A surface rich in lysine and arginine poses an awkward chemical problem. Its charges invite salt bridges, but water competes for them, and the nonpolar side chains scattered among them need partners of a different kind. The site considered here, on a DUF1456 family protein from Bacteroidota, was such a surface.

Target sequence, possibly a single domain of the protein: MDNNTILRQLRFIFDLSDDQMINIFKQADVEVTRAEISDWLKKENQEDFKPIRDKQLATFLNGFINKRRGKREGEQPKPEKSLNNNLIFKKLKIALNFRDTDMLEVFELADLKISKGEINNIFRNPKHPKFVTCKDQFLRNFLTGLQLKYKPESLDQ

Starting design, a 66-residue minibinder: MKFKVTLKELEEAIKKALKAGSYLILADFLISKGLPEASEEEIKNEAWLLYRARGEEAEDFVEDNQ

All structures and binding outcomes here were computed, not measured. Each candidate was made from the working design, the best so far, and compared with it.

## Candidate 1: Asp60Phe

Asp60, in the binder's fourth helix, formed a salt bridge with target Lys93 but lay near the like-charged target Asp100. With Asp60Phe, predicted binding went up, and the edit was kept.

The ring settled against target Asn120, Phe123 and Arg124, while binder Met1 and Lys2 lost their hydrogen bonds to the target. New packing and relief of repulsion probably outweighed the lost polar contacts.

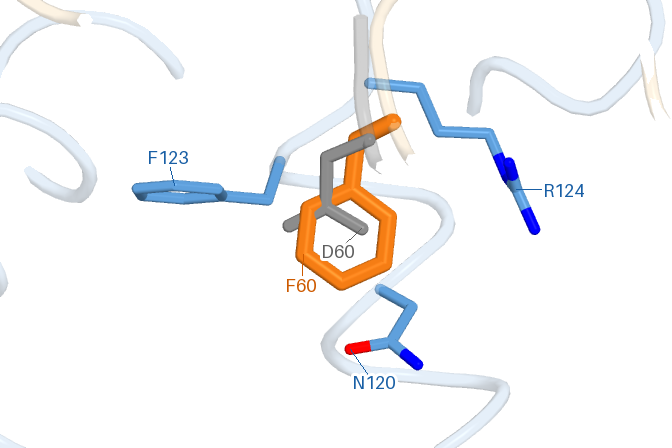
Asp60Phe by target Asn120, Phe123 and Arg124, with the old binder laid onto the new pose (old side chain gray, new orange, target residues blue). Here and below, any dashes link polar atoms that lie close in one sampled model; the text counts only contacts that most of the models share.

## Candidate 2: Glu46Lys

Glu46, in the binder's third helix, paired with target Lys90. The Glu46Lys variant showed a large loss in predicted affinity and was dropped.

No reliable bound arrangement emerged, plausibly because an attraction had become a repulsion between lysines.

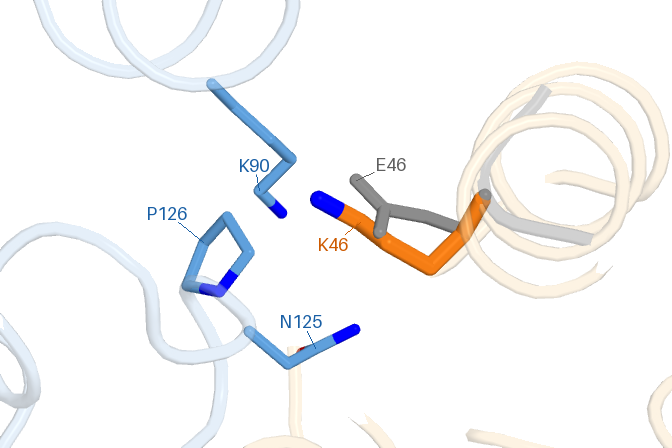
Glu46Lys on the earlier pose, with target Lys90, Asn125 and Pro126.

## Candidate 3: Phe60Tyr

Phe60Tyr added a hydroxyl to the ring lying against target Asn120, Phe123 and Arg124. As a result, computed affinity was essentially neither gained nor lost, so Phe60 stayed.

Tyrosine hydrogen-bonded to target Asp100 and Asn120 but left Arg124. The new bonds may only have repaid the lost packing and the cost of removing water from the hydroxyl.

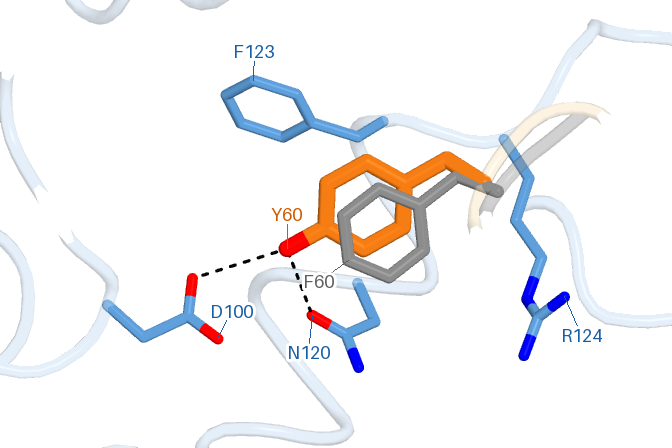
Phe60Tyr with target Asp100, Asn120, Phe123 and Arg124.

## Candidate 4: Leu24Ile and Glu46Ile

Binder Leu24, in the second helix, rested against target Glu75, while Glu46 bridged to target Lys90. With both changed to isoleucine, predicted binding fell sharply, and neither edit was kept.

The binder could not be placed with confidence. Given candidate 2, the missing salt bridge was the likelier cause.

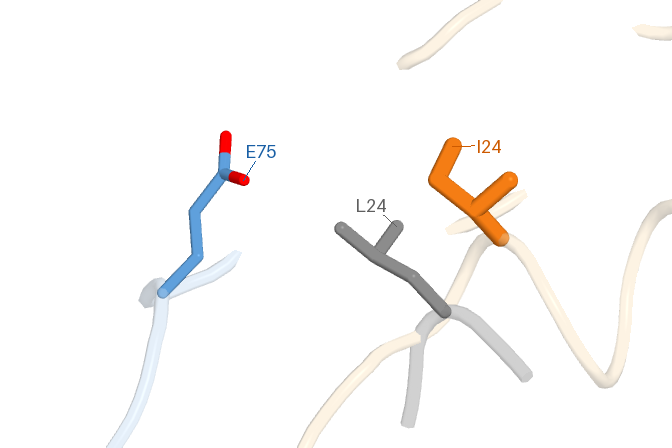
Leu24Ile on the earlier pose, with target Glu75.

## Candidate 5: Glu37Trp and Trp48Val

Binder loop residue Glu37 touched target Lys127, and Trp48, in the third helix, covered target Asn62, Ile65 and Pro77. Modelled against the target, the double variant lost much affinity and was discarded.

Its placement was uncertain. Valine probably could not fill the space of a tryptophan, though either edit could have been responsible.

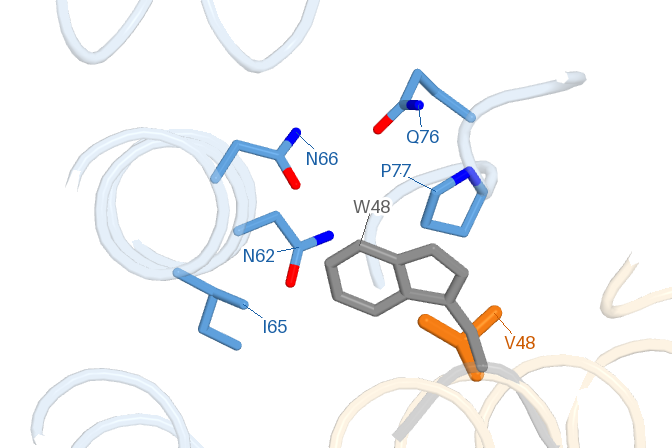
Trp48Val on the earlier pose, with target Asn62, Ile65, Asn66, Gln76 and Pro77.

## Candidate 6: Trp48Ile

Trp48Ile alone replaced the ring covering target Asn62, Ile65 and Pro77. As a result, much predicted affinity was lost, and Trp48 stayed.

No dependable complex was found. Hydrophobicity alone seemed insufficient here, since a branched side chain lacks a ring's reach and flat face.

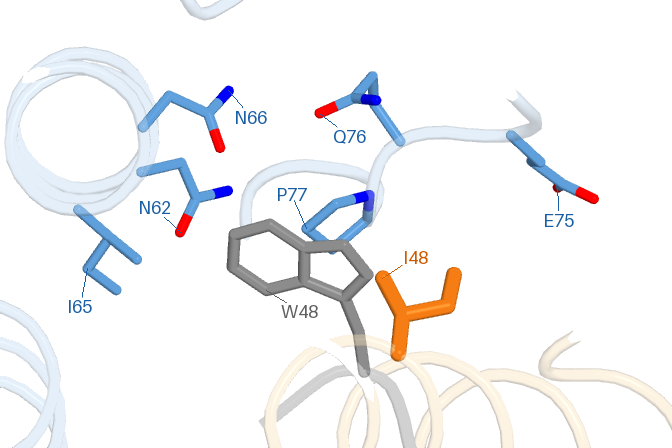
Trp48Ile with target Asn62, Ile65, Asn66 and Pro77.

## Candidate 7: Leu49Glu

Leu49, in the binder's third helix, nestled against target Lys90 and Ile94. With Leu49Glu, computed binding dropped steeply, and the edit was rejected.

The bound geometry was unresolved. Although a lysine was nearby, this position probably needed nonpolar packing, and burying a carboxylate beside isoleucine is costly.

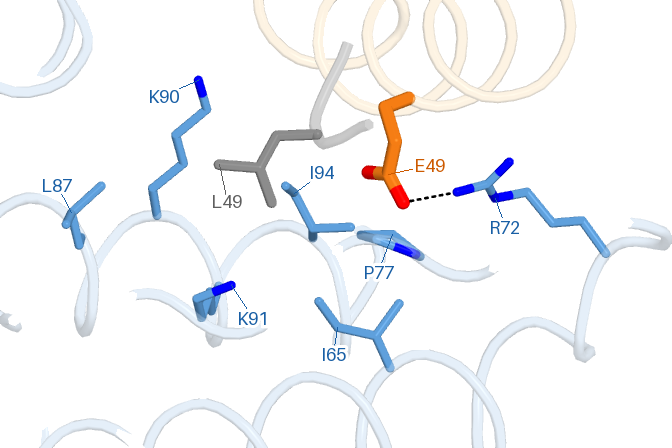
Leu49Glu with target residues including Lys90 and Ile94.

## Candidate 8: Asn45Asp and Trp48Phe

In the binder's third helix, Asn45 touched target Glu80, and Trp48 covered target Asn62, Ile65 and Pro77. The variant carrying both edits showed a large predicted loss in affinity and was set aside.

It gave no trustworthy pose. Repulsion from Glu80, the smaller ring, or both could have been the cause.

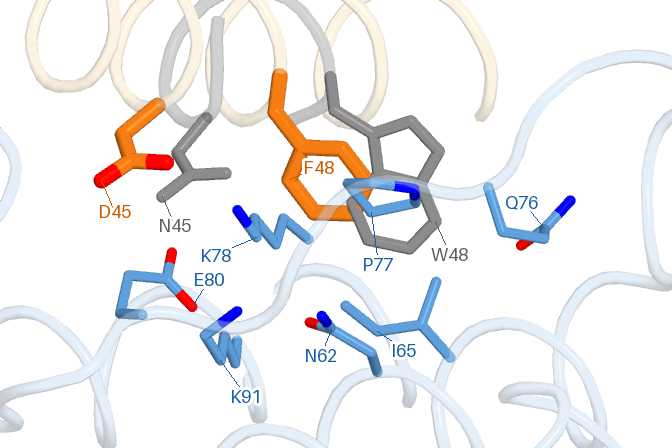
Trp48Phe and Asn45Asp on the earlier pose, with target Asn62, Ile65, Pro77 and Glu80.

## Candidate 9: Glu41Asp

Glu41, in the binder's third helix, only grazed target Lys78. Through Glu41Asp, predicted affinity was gained, and the edit joined the working design.

Aspartate formed a salt bridge with Lys78. The charge was unchanged, so the shorter side chain probably positioned it better.

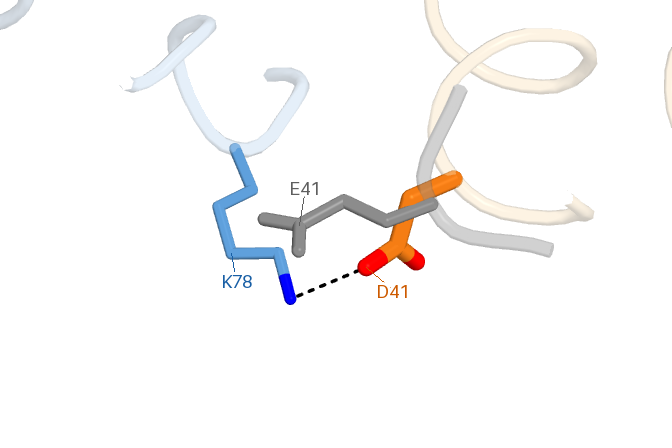
Glu41Asp with target Lys78.

## Candidate 10: Arg52Leu and Glu63Asp

Arg52, in the binder's third helix, lay against target Ile65 and the like-charged Arg72, and hydrogen-bonded to target Asn66 and the Gly70 backbone. Binder Glu63, in the fourth helix, brushed target His128. With both edits, modelled binding went far down, and neither was retained.

Leu52 met target Ile94 and Arg69 instead, Asp63 had no steady partner, and binder Asp64 lost its bridge to target Arg124. The lost polar contacts may explain the decline.

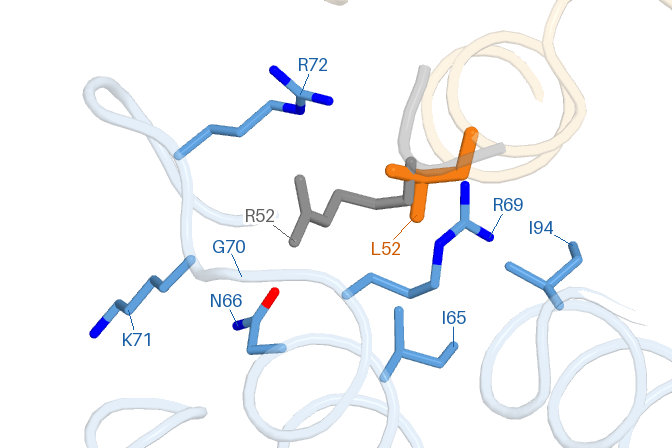
Arg52Leu with target Ile65, Asn66, Arg69, Arg72 and Ile94.

## Candidate 11: Met1Tyr and Ala53Trp

The binder's terminal Met1 scarcely reached target Asn125, while Ala53, in the third helix, sat against target Ile94. This variant showed a loss in computed affinity and was dropped.

Tyr1 made no lasting contact. Trp53 reached target Lys90, Lys93, Ile94 and Phe123, but the binder shifted and its Asp64 lost the bridge to target Arg124. The added bulk may have disturbed a close fit.

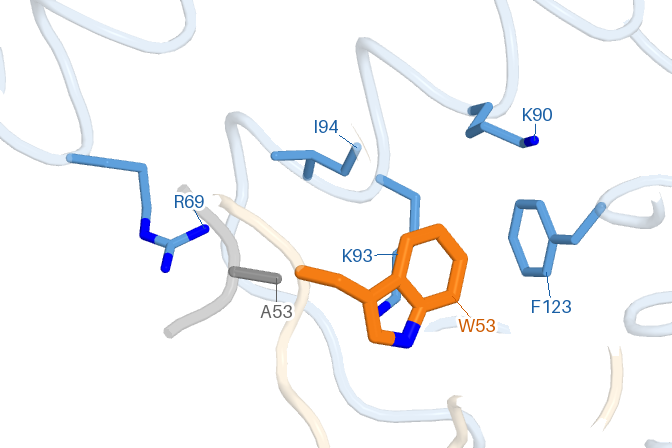
Ala53Trp with target Lys90, Lys93, Ile94 and Phe123.

## Candidate 12: Trp48Phe

Trp48Phe, now alone, shrank the ring over target Asn62, Ile65 and Pro77. A great deal of predicted affinity was lost as a result, and Trp48 remained.

Phenylalanine held Asn62 and Pro77 but missed Ile65, suggesting that it covered the patch incompletely in this design.

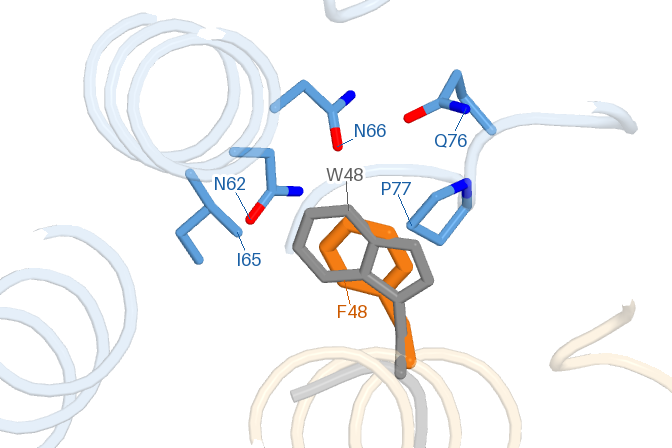
Trp48Phe with target Asn62, Ile65, Asn66 and Pro77.

## Candidate 13: Arg52His and Asn65Tyr

Binder Arg52 still engaged target Ile65, Asn66, Gly70 and Arg72, whereas binder Asn65, in the fourth helix, had no steady partner. With the two edits, predicted binding rose, and both were carried forward.

His52 kept the Ile65 contact and the Asn66 hydrogen bond, both of which leucine had lost, and made a backbone hydrogen bond with target Arg69. Tyr65 leaned on target Asn125. Less repulsion from Arg72 and the added packing could each have helped.

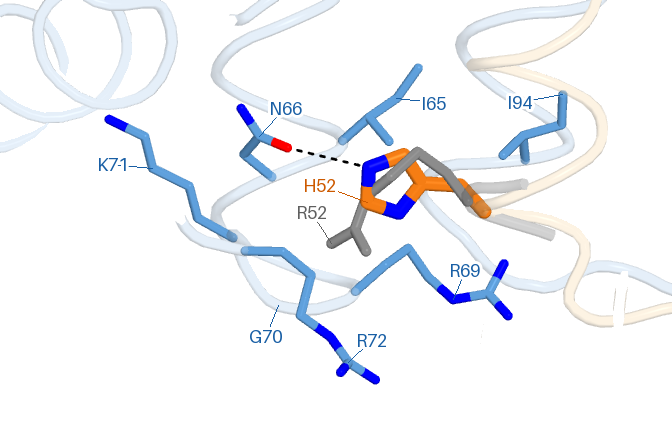
Arg52His with target Ile65, Asn66, Arg69 and Arg72.

## Candidate 14: Leu18Tyr and Phe60Tyr

Leu18, in the binder's first helix, skimmed target Arg72, and Phe60 lay against target Asn120, Phe123 and Arg124. The double tyrosine variant showed a modelled loss in affinity and was not kept.

Tyr18 engaged Arg72. Tyr60 hydrogen-bonded to target Asp100 but left Phe123 and Arg124, and binder Asp64 lost hydrogen bonds to target Asn125. Since Phe60Tyr had earlier been about neutral, it could not simply take the blame.

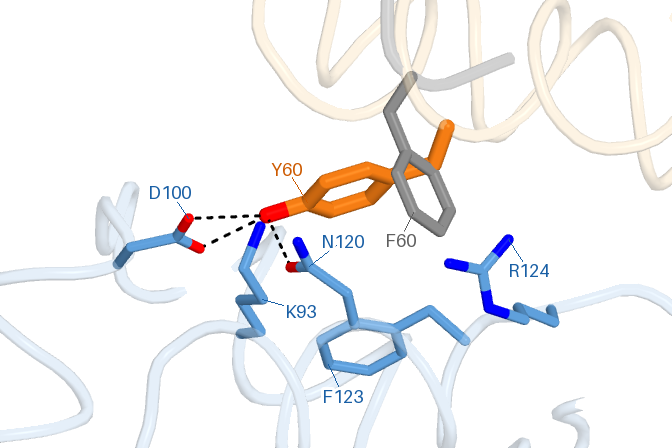
Phe60Tyr with target Asp100, Asn120, Phe123 and Arg124.

## Candidate 15: Trp48Phe and Glu57Asp

Binder Trp48 now covered target Asn62, Ile65, Asn66 and Pro77, while Glu57, in the fourth helix, paired with target Lys93. As a result of the two edits, predicted affinity was gained, and both entered the working design.

This time Phe48 covered the whole patch, including Ile65. Asp57 preserved the salt bridge, and binder His52 gained packing against target Arg69. The shorter acid or the edits from candidate 13 may have let the smaller ring fit, but the contacts did not clearly explain the gain.

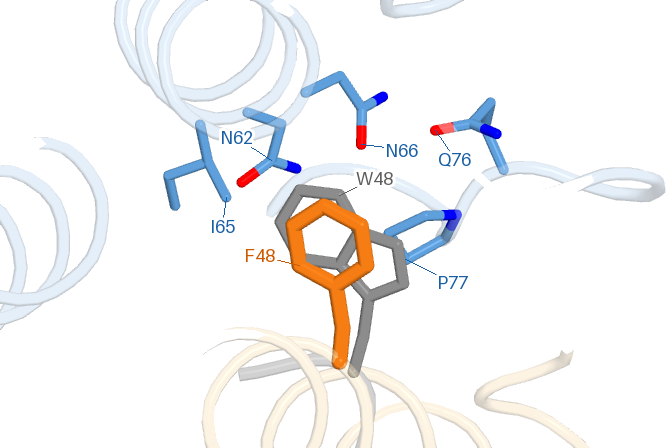
Trp48Phe with target Asn62, Ile65, Asn66 and Pro77.

## Candidate 16: Arg54Met

Binder loop residue Arg54 hydrogen-bonded to the backbone of target Arg69, despite their like charges. With Arg54Met, computed binding fell markedly, so Arg54 stayed.

Methionine hardly reached Arg69, and binder Asp64 lost hydrogen bonds to target Asn125. Arginine's hydrogen bond was apparently worth more than its repulsion cost.

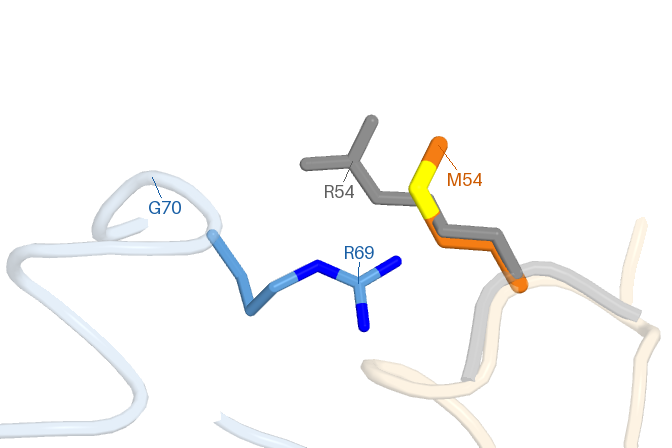
Arg54Met with target Arg69 and Gly70.

## Candidate 17: Glu11Lys and Leu24Ile

Glu11, in the binder's first helix, had no steady target contact, and Leu24 lightly touched target Arg72 and Glu75. The variant showed little change in predicted affinity, and the working design stood.

Neither new residue engaged the target consistently, suggesting that both positions were peripheral. This also pointed to Glu46Ile as the damaging edit in candidate 4.

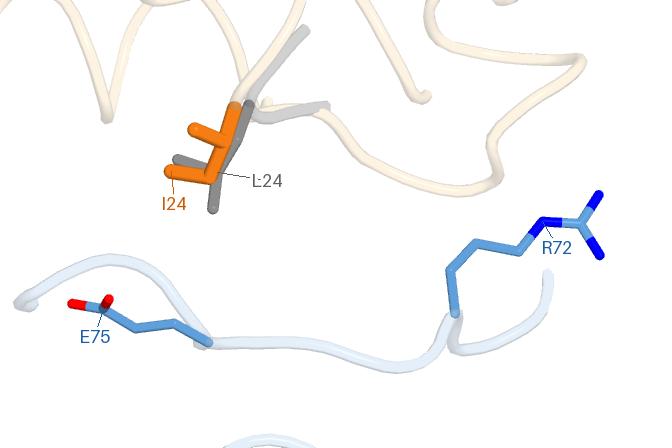
Leu24Ile with target Arg72 and Glu75.

## What the predictions favored

Candidate 15 was the overall best, with far better predicted binding than the start. It carried Glu41Asp, Trp48Phe, Arg52His, Glu57Asp, Asp60Phe and Asn65Tyr.

Final sequence: MKFKVTLKELEEAIKKALKAGSYLILADFLISKGLPEASEDEIKNEAFLLYHARGEDAEFFVEDYQ

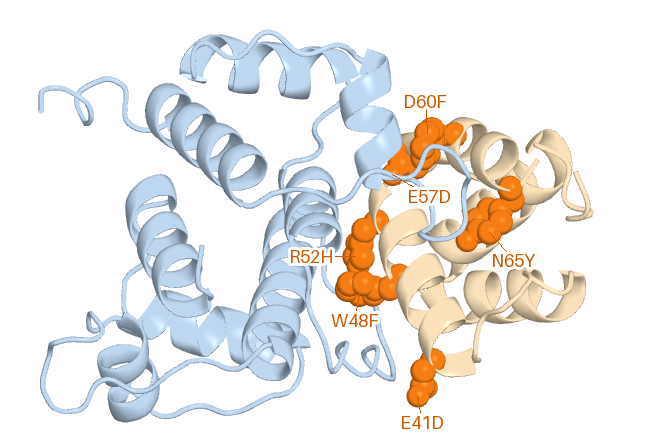
The final complex, with the target pale blue, the binder pale orange and side chains that differ from the start as orange spheres.

The binder's third and fourth helices carried most of this confidently modelled interface. The predictions favored an aromatic ring at binder position 48 over target Ile65 and Pro77, with the preferred size depending on the rest of the design. They also favored leucine at 49 against target Ile94, and an aromatic ring at 60 against target Phe123.

Around that core, they favored acids facing basic residues: binder Asp41, Glu46, Asp57 and Asp64 paired with target Lys78, Lys90, Lys93 and Arg124, respectively. Hydrogen-bonding side chains suited position 52, facing target Asn66, and position 54, facing the backbone of target Arg69.

The predictions argued against removing the acid at 46, putting an acid at 49, using aliphatic side chains at 48, 54 and probably 52, and possibly adding bulk at 53.